Client: This site on beta-lactamase mixes acidic and basic side chains with exposed leucines and aromatic rings. How does a nanobody cover the greasy parts while satisfying the charges beside them?

The target sequence is MLQGCHRLADFLEAVKKEFEMAATIFKTNCDNNKYGHSCFKYGNYKMVGRGGGKDIYQGLDYYLKGCEQEYIPACYNAGRLLQSEQLGSFHNPAKALHLLQHACDQKHAASCYQISGWFIKGVTGIPKDMTKAFEYSKKACDLGDCYSCSNLSQMYKKGEGVEKDAKLAEQYRRRAKELYEEMVEVRRNLELNQ

The starting nanobody is QVQLVESGGGSVQPGESLRLSCQASGRISDNFIMAWYRQAPGKQRELVARILYSGVAGYGDSAWGRFTISRDNTRNTVYLQMTSLNVEDTAVYYCNGAPYKSSSLSSRQQYWGRGTQVTVSS

Structure prediction before any mutation:
Amino acid sequence: MLQGCHRLADFLEAVKKEFEMAATIFKTNCDNNKYGHSCFKYGNYKMVGRGGGKDIYQGLDYYLKGCEQEYIPACYNAGRLLQSEQLGSFHNPAKALHLLQHACDQKHAASCYQISGWFIKGVTGIPKDMTKAFEYSKKACDLGDCYSCSNLSQMYKKGEGVEKDAKLAEQYRRRAKELYEEMVEVRRNLELNQ
Amino acid sequence: QVQLVESGGGSVQPGESLRLSCQASGRISDNFIMAWYRQAPGKQRELVARILYSGVAGYGDSAWGRFTISRDNTRNTVYLQMTSLNVEDTAVYYCNGAPYKSSSLSSRQQYWGRGTQVTVSS
């Protein structure tokens, strides 16, 4: 079973620390069974050289395989890599944006936030666009991303990408604070229970 | 071993297009980054384009915007579509296969074709 092979690799990684064997199982499950989560895990291994040699190009290939199988975190990682200077001549802003737009459309809050950040700042191949920055910040905030809610508050306060509105600025500031405090509490509980 | 055979070279006038092909003798596996290089008379060999197994492409400065690399992994073939050719594009074009850094292959040998001549002259 595809999920069973994946869980065996997770066990080998987390409990046994058998990284080479875990890597082999993740790769095989990705290649042969098209299990997107295994593709994502193997991509992660290649990015840091776990269970084998580091290879960011192979990491990208396996993230793309995972994304093709609709494992959305892989789409997110592939898109971020394609905008990264680490890729040199393989840098591809248009594909990066397309992958993150797909992930954002599939309710991946971090992808919506990342797209908004690119439009706020302007990055290579993705010019600054505060109207689009507002659009993606709104999507990310609605999905529970506290940083995007903070960005919306500032956009309403300054009238950037949206008509200035001090009341909405304050509402989104409070929402951002609520979401941030929830995030901090969850992290604290995870650390205490480890 | 992998053998690489280029084809599609020839003589054209400035502004015209050519499509180069590179056929591998065996399956181009997910262990290889494929590329096109070129060498003009009296010059050093330079990268034209590279392509990952996934199809993600990268281009050298001279090719950017004019050339497109692609690969068909089921046909073991790599292509270079060249448009808006000019006299500075005159060179021998070489197909290259290089293993990924993390490849488990027992050899990290690169493979080179014999090259195909592209001549651009009025």
């Amino acid at each position: 079973m595809l999920q069973g092979c994946h869980r065996l690799a997770d066990f080998l990684e987390a409990v046994k620390k058998e990284f080479e064997m875990a890597a082999t199982i993740f790769k095989t499950n990705c290649d042969n069974n098209k299990y997107g989560h295994s593709c994502f895990k193997y991509g992660n291994y290649k990015m840091v050289g776990r269970g084998g040699g580091k290879d960011i190009y192979q990491g990208l290939d396996y993230y793309l395989k995972g994304c093709e199988q609709e494992y959305i975190p892989a789409c997110y990682n592939a898109g971020r890599l394609l905008q990264s200077e680490q890729l040199g001549s393989f840098h591809n802003p248009a594909k990066a944006l397309h992958l993150l737009q797909h992930a954002c459309d599939q309710k991946h809050a971090a992808s919506c936030y990342q797209i908004s950040g690119w439009f706020i700042k302007g990055v290579t191949g993705i010019p600054k666009d505060m109207t689009k920055a507002f659009e993606y910040s709104k999507k990310a905030c609605d999905l529970g991303d506290c940083y995007s809610c903070s960005n919306l508050s500032q956009m309403y306060k300054k009238g950037e990408g949206v008509e200035k509105d001090a009341k909405l600025a304050e509402q989104y500031r409070r929402r951002a604070k609520e979401l941030y405090e929830e995030m901090v509490e969850v992290r604290r509980n995870l650390e205490l229970n480890q | 071993q992998v053998q690489l055979v280029e084809s599609g070279g020839g003589s054209v006038q400035p502004g015209e297009s050519l499509r180069l092909s590179c056929q591998a003798s065996g399956r181009i596996s997910d262990n290889f980054i494929m590329a096109w290089y070129r060498q003009a008379p009296g010059k050093q060999r330079e990268l034209v384009a590279r392509i990952l197994y996934s199809g993600v492409a990268g281009y050298g400065d001279s090719a950017w915007g004019r050339f497109t690399i692609s690969r068909d992994n089921t046909r073991n073939t790599v292509y270079l579509q060249m448009t808006s050719l000019n006299v500075e594009d005159t060179a021998v074009y070489y197909c290259n296969g290089a293993p990924y850094k993390s490849s488990s292959l027992s050899s990290r040998q690169q493979y080179w074709g014999r090259g195909t001549q592209v001549t651009v002259s009025s």

Consultant: Any polar group it shields from water needs a new partner, so both shape and chemistry count. All structures and shifts in binding here come from computation, not measurement. Each design is built on and compared with the reference, the best so far. Numbering runs sequentially along each chain, without an antibody scheme.

Client: What does R50V in the binder's CDR2 do?

Consultant: It is predicted to bind far worse. R50 hydrogen-bonds to target S89 and rests against F90, while the valine design cannot be placed reliably. Valine probably lacks the reach and hydrogen-bond donors to engage that loop. The start remains the reference.

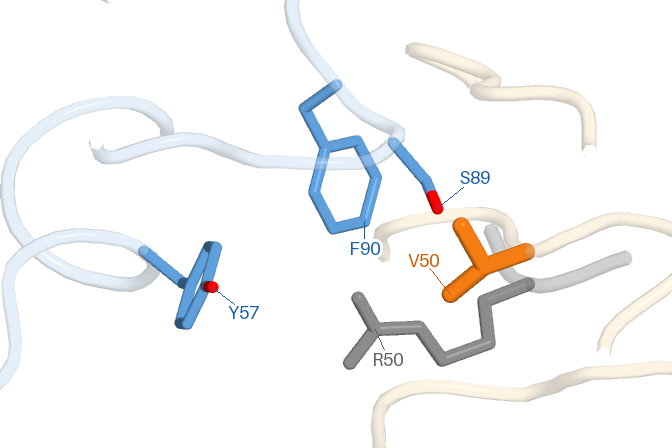
R50V near target Y57, S89 and F90, with the old side chain gray, the new one orange and target residues blue. Here and below, any dashes link polar atoms that lie close in one sampled model; a bond that most other predictions lack is treated as absent in the text.

Client: What about D30N in CDR1 with Y53S in CDR2?

Consultant: Computed binding goes up, and both changes enter the reference. D30 sits near target D31, acid against acid; N30 removes that repulsion without forming a lasting contact. Y53 only grazes target D61, whereas the smaller S53 hydrogen-bonds to it. Binder R108 also gains a salt bridge to target D55, though V56 and S102 on the binder lose some packing. Either change could be responsible.

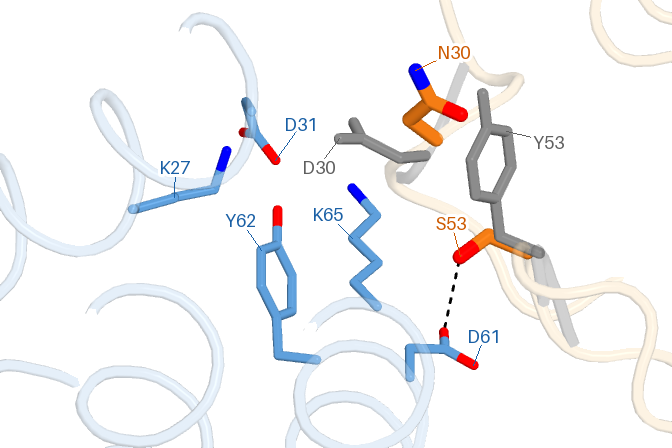
D30N and Y53S with target K27, D31, D61, Y62 and K65.

Client: And I33M in CDR1 with A57M in CDR2?

Consultant: The pair is predicted to impair binding and is dropped. M33 keeps isoleucine's contact with target Y57 and adds F90, while binder residue 57 hardly meets target S89 and F90 in either form. These contacts don't explain the loss.

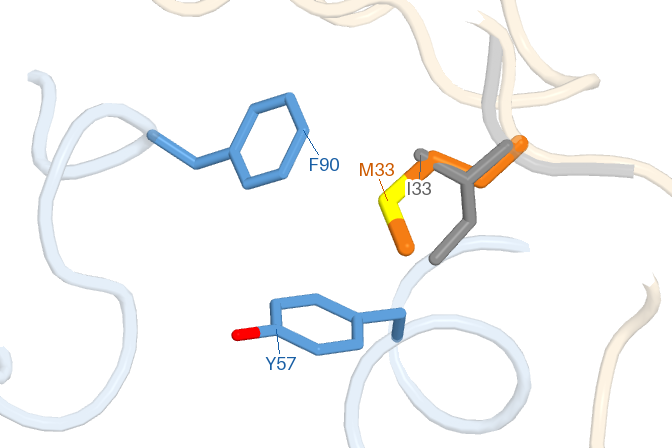
I33M beside target Y57 and F90.

Client: How does V56H in CDR2 fare?

Consultant: It is predicted to bind better and becomes the reference. Valine only skims target L64, L82, F90 and K95. Histidine packs against them and hydrogen-bonds to K95 and the F90 backbone. A ring bearing polar nitrogens seems to suit this greasy patch with its polar rim. Elsewhere, binder N30 gains hydrogen bonds to target D31 and K65, while binder L52 and S54 shed some packing.

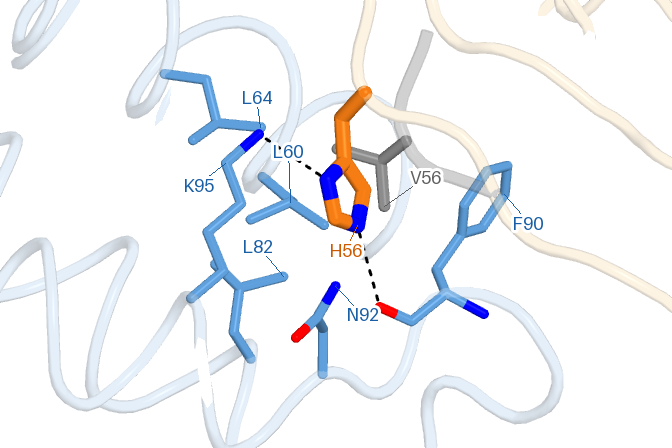
V56H among target L60, L64, L82, F90, N92 and K95.

Client: What happens with L52Y in CDR2 and Y100H in CDR3?

Consultant: Computed binding goes down sharply, so neither is kept. In the reference, L52 nestles against target L60, D61 and F90, and binder Y100 lies across target D55, Y57 and Q58, hydrogen-bonding to D61. The new design has no trustworthy placement. Tyrosine may crowd position 52, or histidine may cover too little at 100.

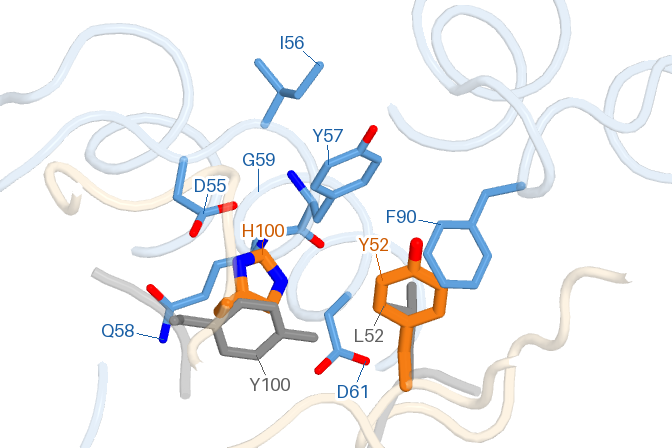
L52Y and Y100H laid onto the earlier design's pose, with target D55, Y57, Q58, D61 and F90.

Client: Suppose CDR1 takes N31D and I33K.

Consultant: That design is predicted to bind worse, and the reference stands. Binder residue 31 trades a hydrogen bond to target K27 for a salt bridge. However, I33 packs against target Y57 and F90, and lysine there scarcely reaches Y57. The lost hydrophobic contact plausibly outweighs the new charge pair.

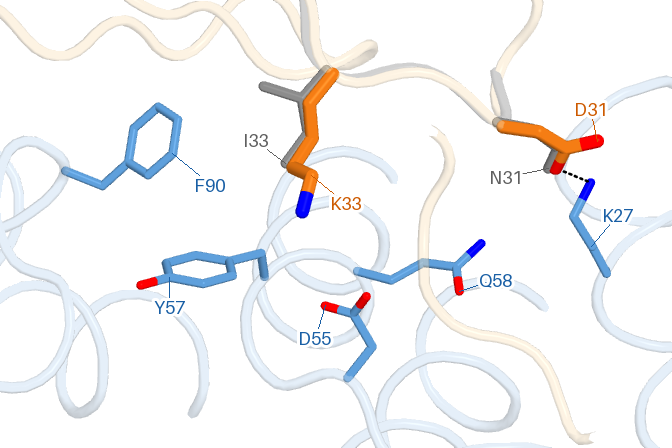
N31D and I33K with target K27, Y57 and F90.

Client: What about N30S with Y100F?

Consultant: Computed binding stays about level, and the reference is retained. S30 hydrogen-bonds to target K27, D31 and Y62, where N30 bonds to D31 and K65. Binder F100 still covers target D55, Y57 and Q58 but loses D61. The tyrosine hydroxyl may be dispensable, unless the serine compensates.

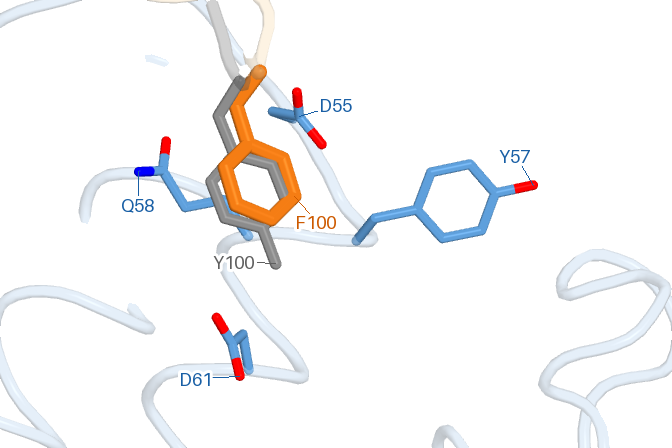
Y100F against target D55, Y57, Q58 and D61.

Client: And A98Q with S107P, both in CDR3?

Consultant: Together they are predicted to improve binding, giving a new reference. Neither position holds a steady contact with the target, before or after. Elsewhere, binder R50 gains a hydrogen bond to the backbone of target L87, and the backbones of binder S102 and target G53 pair up. Proline restricts backbone motion, so a better-shaped loop is conceivable, but direct contacts offer no explanation and neither change is isolated.

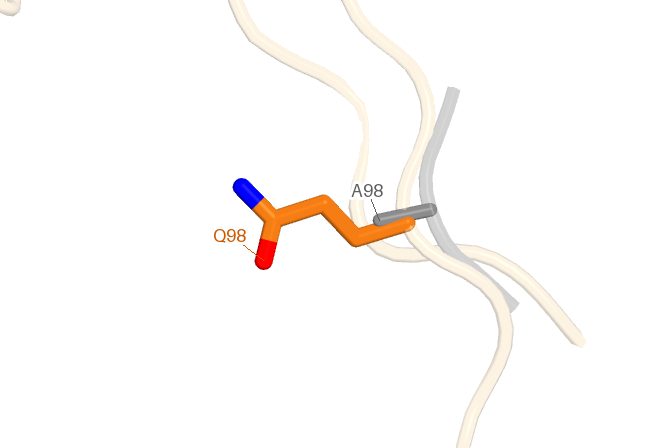
A98Q, with no target residue near enough to draw.

Client: What do L52R and the CDR3 change S104T do?

Consultant: They are predicted to impair binding severely and are discarded. No dependable arrangement emerges for the complex. In the reference, S104 hydrogen-bonds to the backbone of target K54, and binder L52 contacts target L60, D61 and F90. Arginine may be too long and polar there despite the nearby acid, though threonine could contribute.

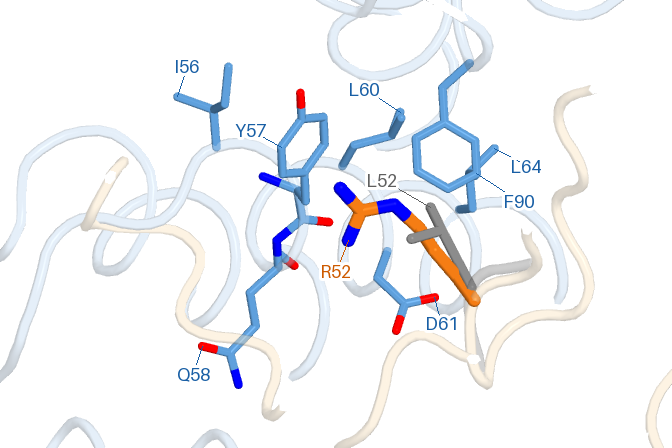
L52R laid onto the earlier design's pose, with target Y57, L60, D61, L64 and F90.

Client: How about S53T alone?

Consultant: It is predicted to bind about as well, so serine stays. Both residues hydrogen-bond to target D61 and K65, suggesting that a small hydroxyl side chain is what matters. In CDR1, hydrogen bonds to target D31 and K27 disappear and one to Y62 appears.

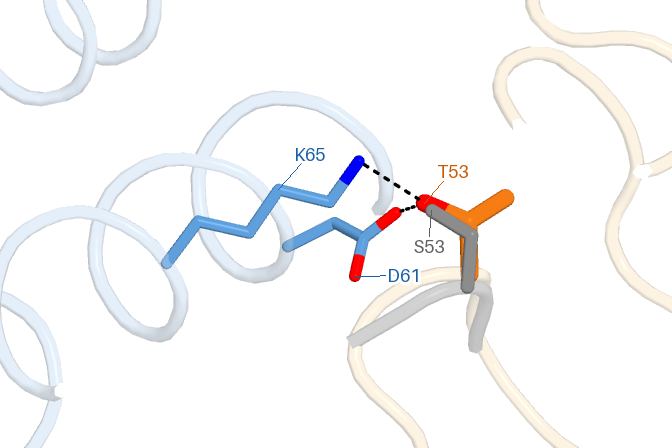
S53T beside target D61 and K65.

Client: And S53Y with its CDR2 neighbor S54E?

Consultant: Computed binding goes down steeply, leaving the reference in place. Tyrosine gives up serine's hydrogen bonds to target D61 and K65. E54 forms a salt bridge with K65 and keeps its backbone bond to D61, but loses the side-chain bond and sets a carboxylate against that acid. Binder N30 also loses hold of target D31 and K65. Poorer pairing around D61 is a likely cause.

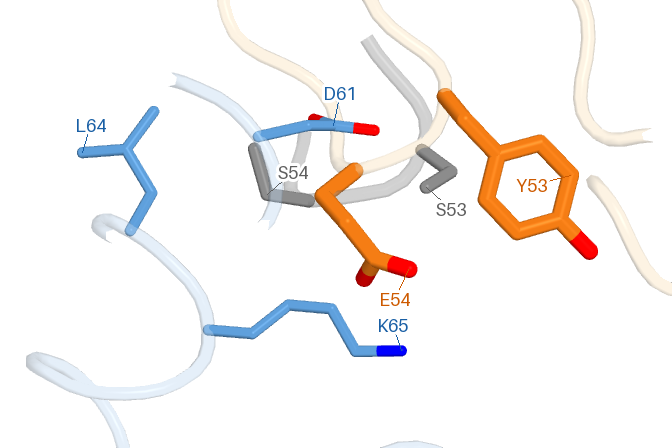
S53Y and S54E with target D61, L64 and K65.

Client: What does S54N do by itself?

Consultant: This design is predicted to bind much worse and is set aside. S54 bonds to target D61 through both backbone and side chain. With asparagine, the nanobody is modelled in a different pose, where N54 hydrogen-bonds to target E182. Serine's compact fit apparently matters, beyond simply being polar.

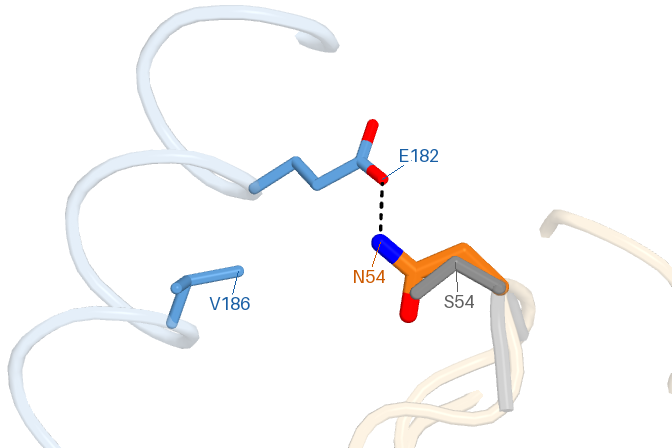
S54N with the old binder laid onto the new pose, near target E182 and V186.

Client: What about N30D with H56L?

Consultant: Computed binding goes down, and neither is carried forward. D30 makes a salt bridge with target K65 but again faces the like charge of target D31. Leucine covers the same patch as binder H56, plus target L60, yet cannot hydrogen-bond to F90 or K95. The repulsion, the missing bonds or both could account for it.

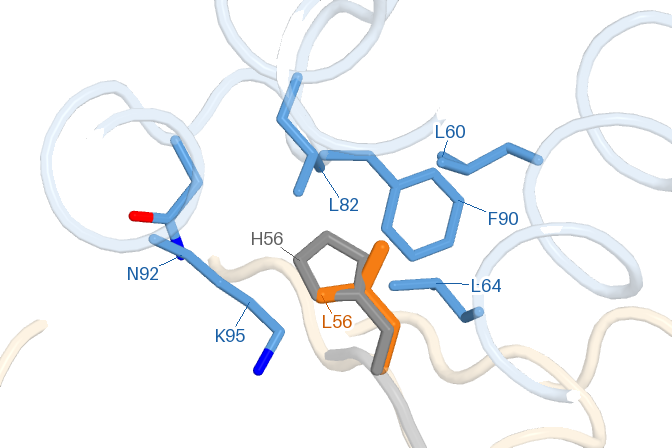
H56L among target L60, L64, L82, F90, N92 and K95.

Client: How do R50Y and A57P fare?

Consultant: They are predicted to impair binding greatly, so the reference holds. The pose changes: Y50 lies against target V186, in place of arginine's contacts with L87, S89 and F90. P57 loses alanine's faint contact with that loop. Losing arginine fits the R50V result, although proline might also distort CDR2.

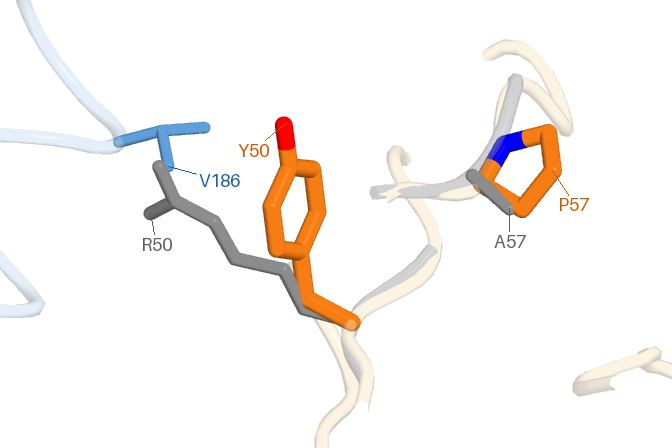
R50Y and A57P with the old binder laid onto the new pose, near target V186.

Client: And I33M with S102T in CDR3?

Consultant: Computed binding is essentially unchanged, and so is the reference. Methionine packs against target Y57 and F90 as isoleucine does. Binder T102 keeps the backbone bond to target G53, which needs no particular side chain. This hints that A57M caused the earlier loss alongside I33M, though the reference then was different.

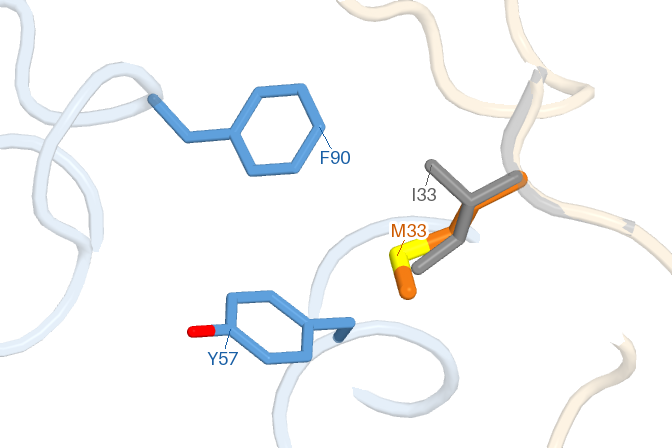
I33M with target Y57 and F90.

Client: Which design comes out best overall?

Consultant: The one carrying D30N, Y53S, V56H, A98Q and S107P. It is predicted to bind far better than the start, with a confidently modelled interface.

Its sequence is QVQLVESGGGSVQPGESLRLSCQASGRISNNFIMAWYRQAPGKQRELVARILSSGHAGYGDSAWGRFTISRDNTRNTVYLQMTSLNVEDTAVYYCNGQPYKSSSLSPRQQYWGRGTQVTVSS

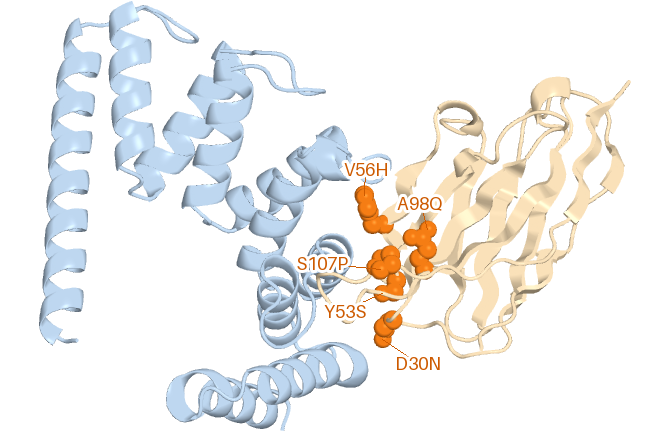
The whole final complex, with the target pale blue, the binder pale orange and side chains that differ from the start as orange spheres.

Client: So what does this target want from a binder?

Consultant: The predictions favor a closely fitted CDR2: arginine at 50 for the target loop from L87 to F90, leucine at 52 against L60 and F90, and small hydroxyl residues around target D61 and K65, meaning serine or threonine at 53 and serine at 54. At binder position 56 they favor histidine, which both packs and hydrogen-bonds.

Around that core, they favor a neutral polar residue at 30, a hydrophobic one at 33, and tyrosine or phenylalanine at 100 over target Y57. CDR3 adds backbone hydrogen bonds and the R108 salt bridge to target D55, with binder Q98 and P107 favored as a pair.

They argue against acids facing target D31 or D61, lysine at binder position 33, bulky replacements at 52 to 54, and losing R50, although several of these lessons rest on paired changes. A new salt bridge is not enough to raise predicted binding when packing or hydrogen bonds are lost along with it.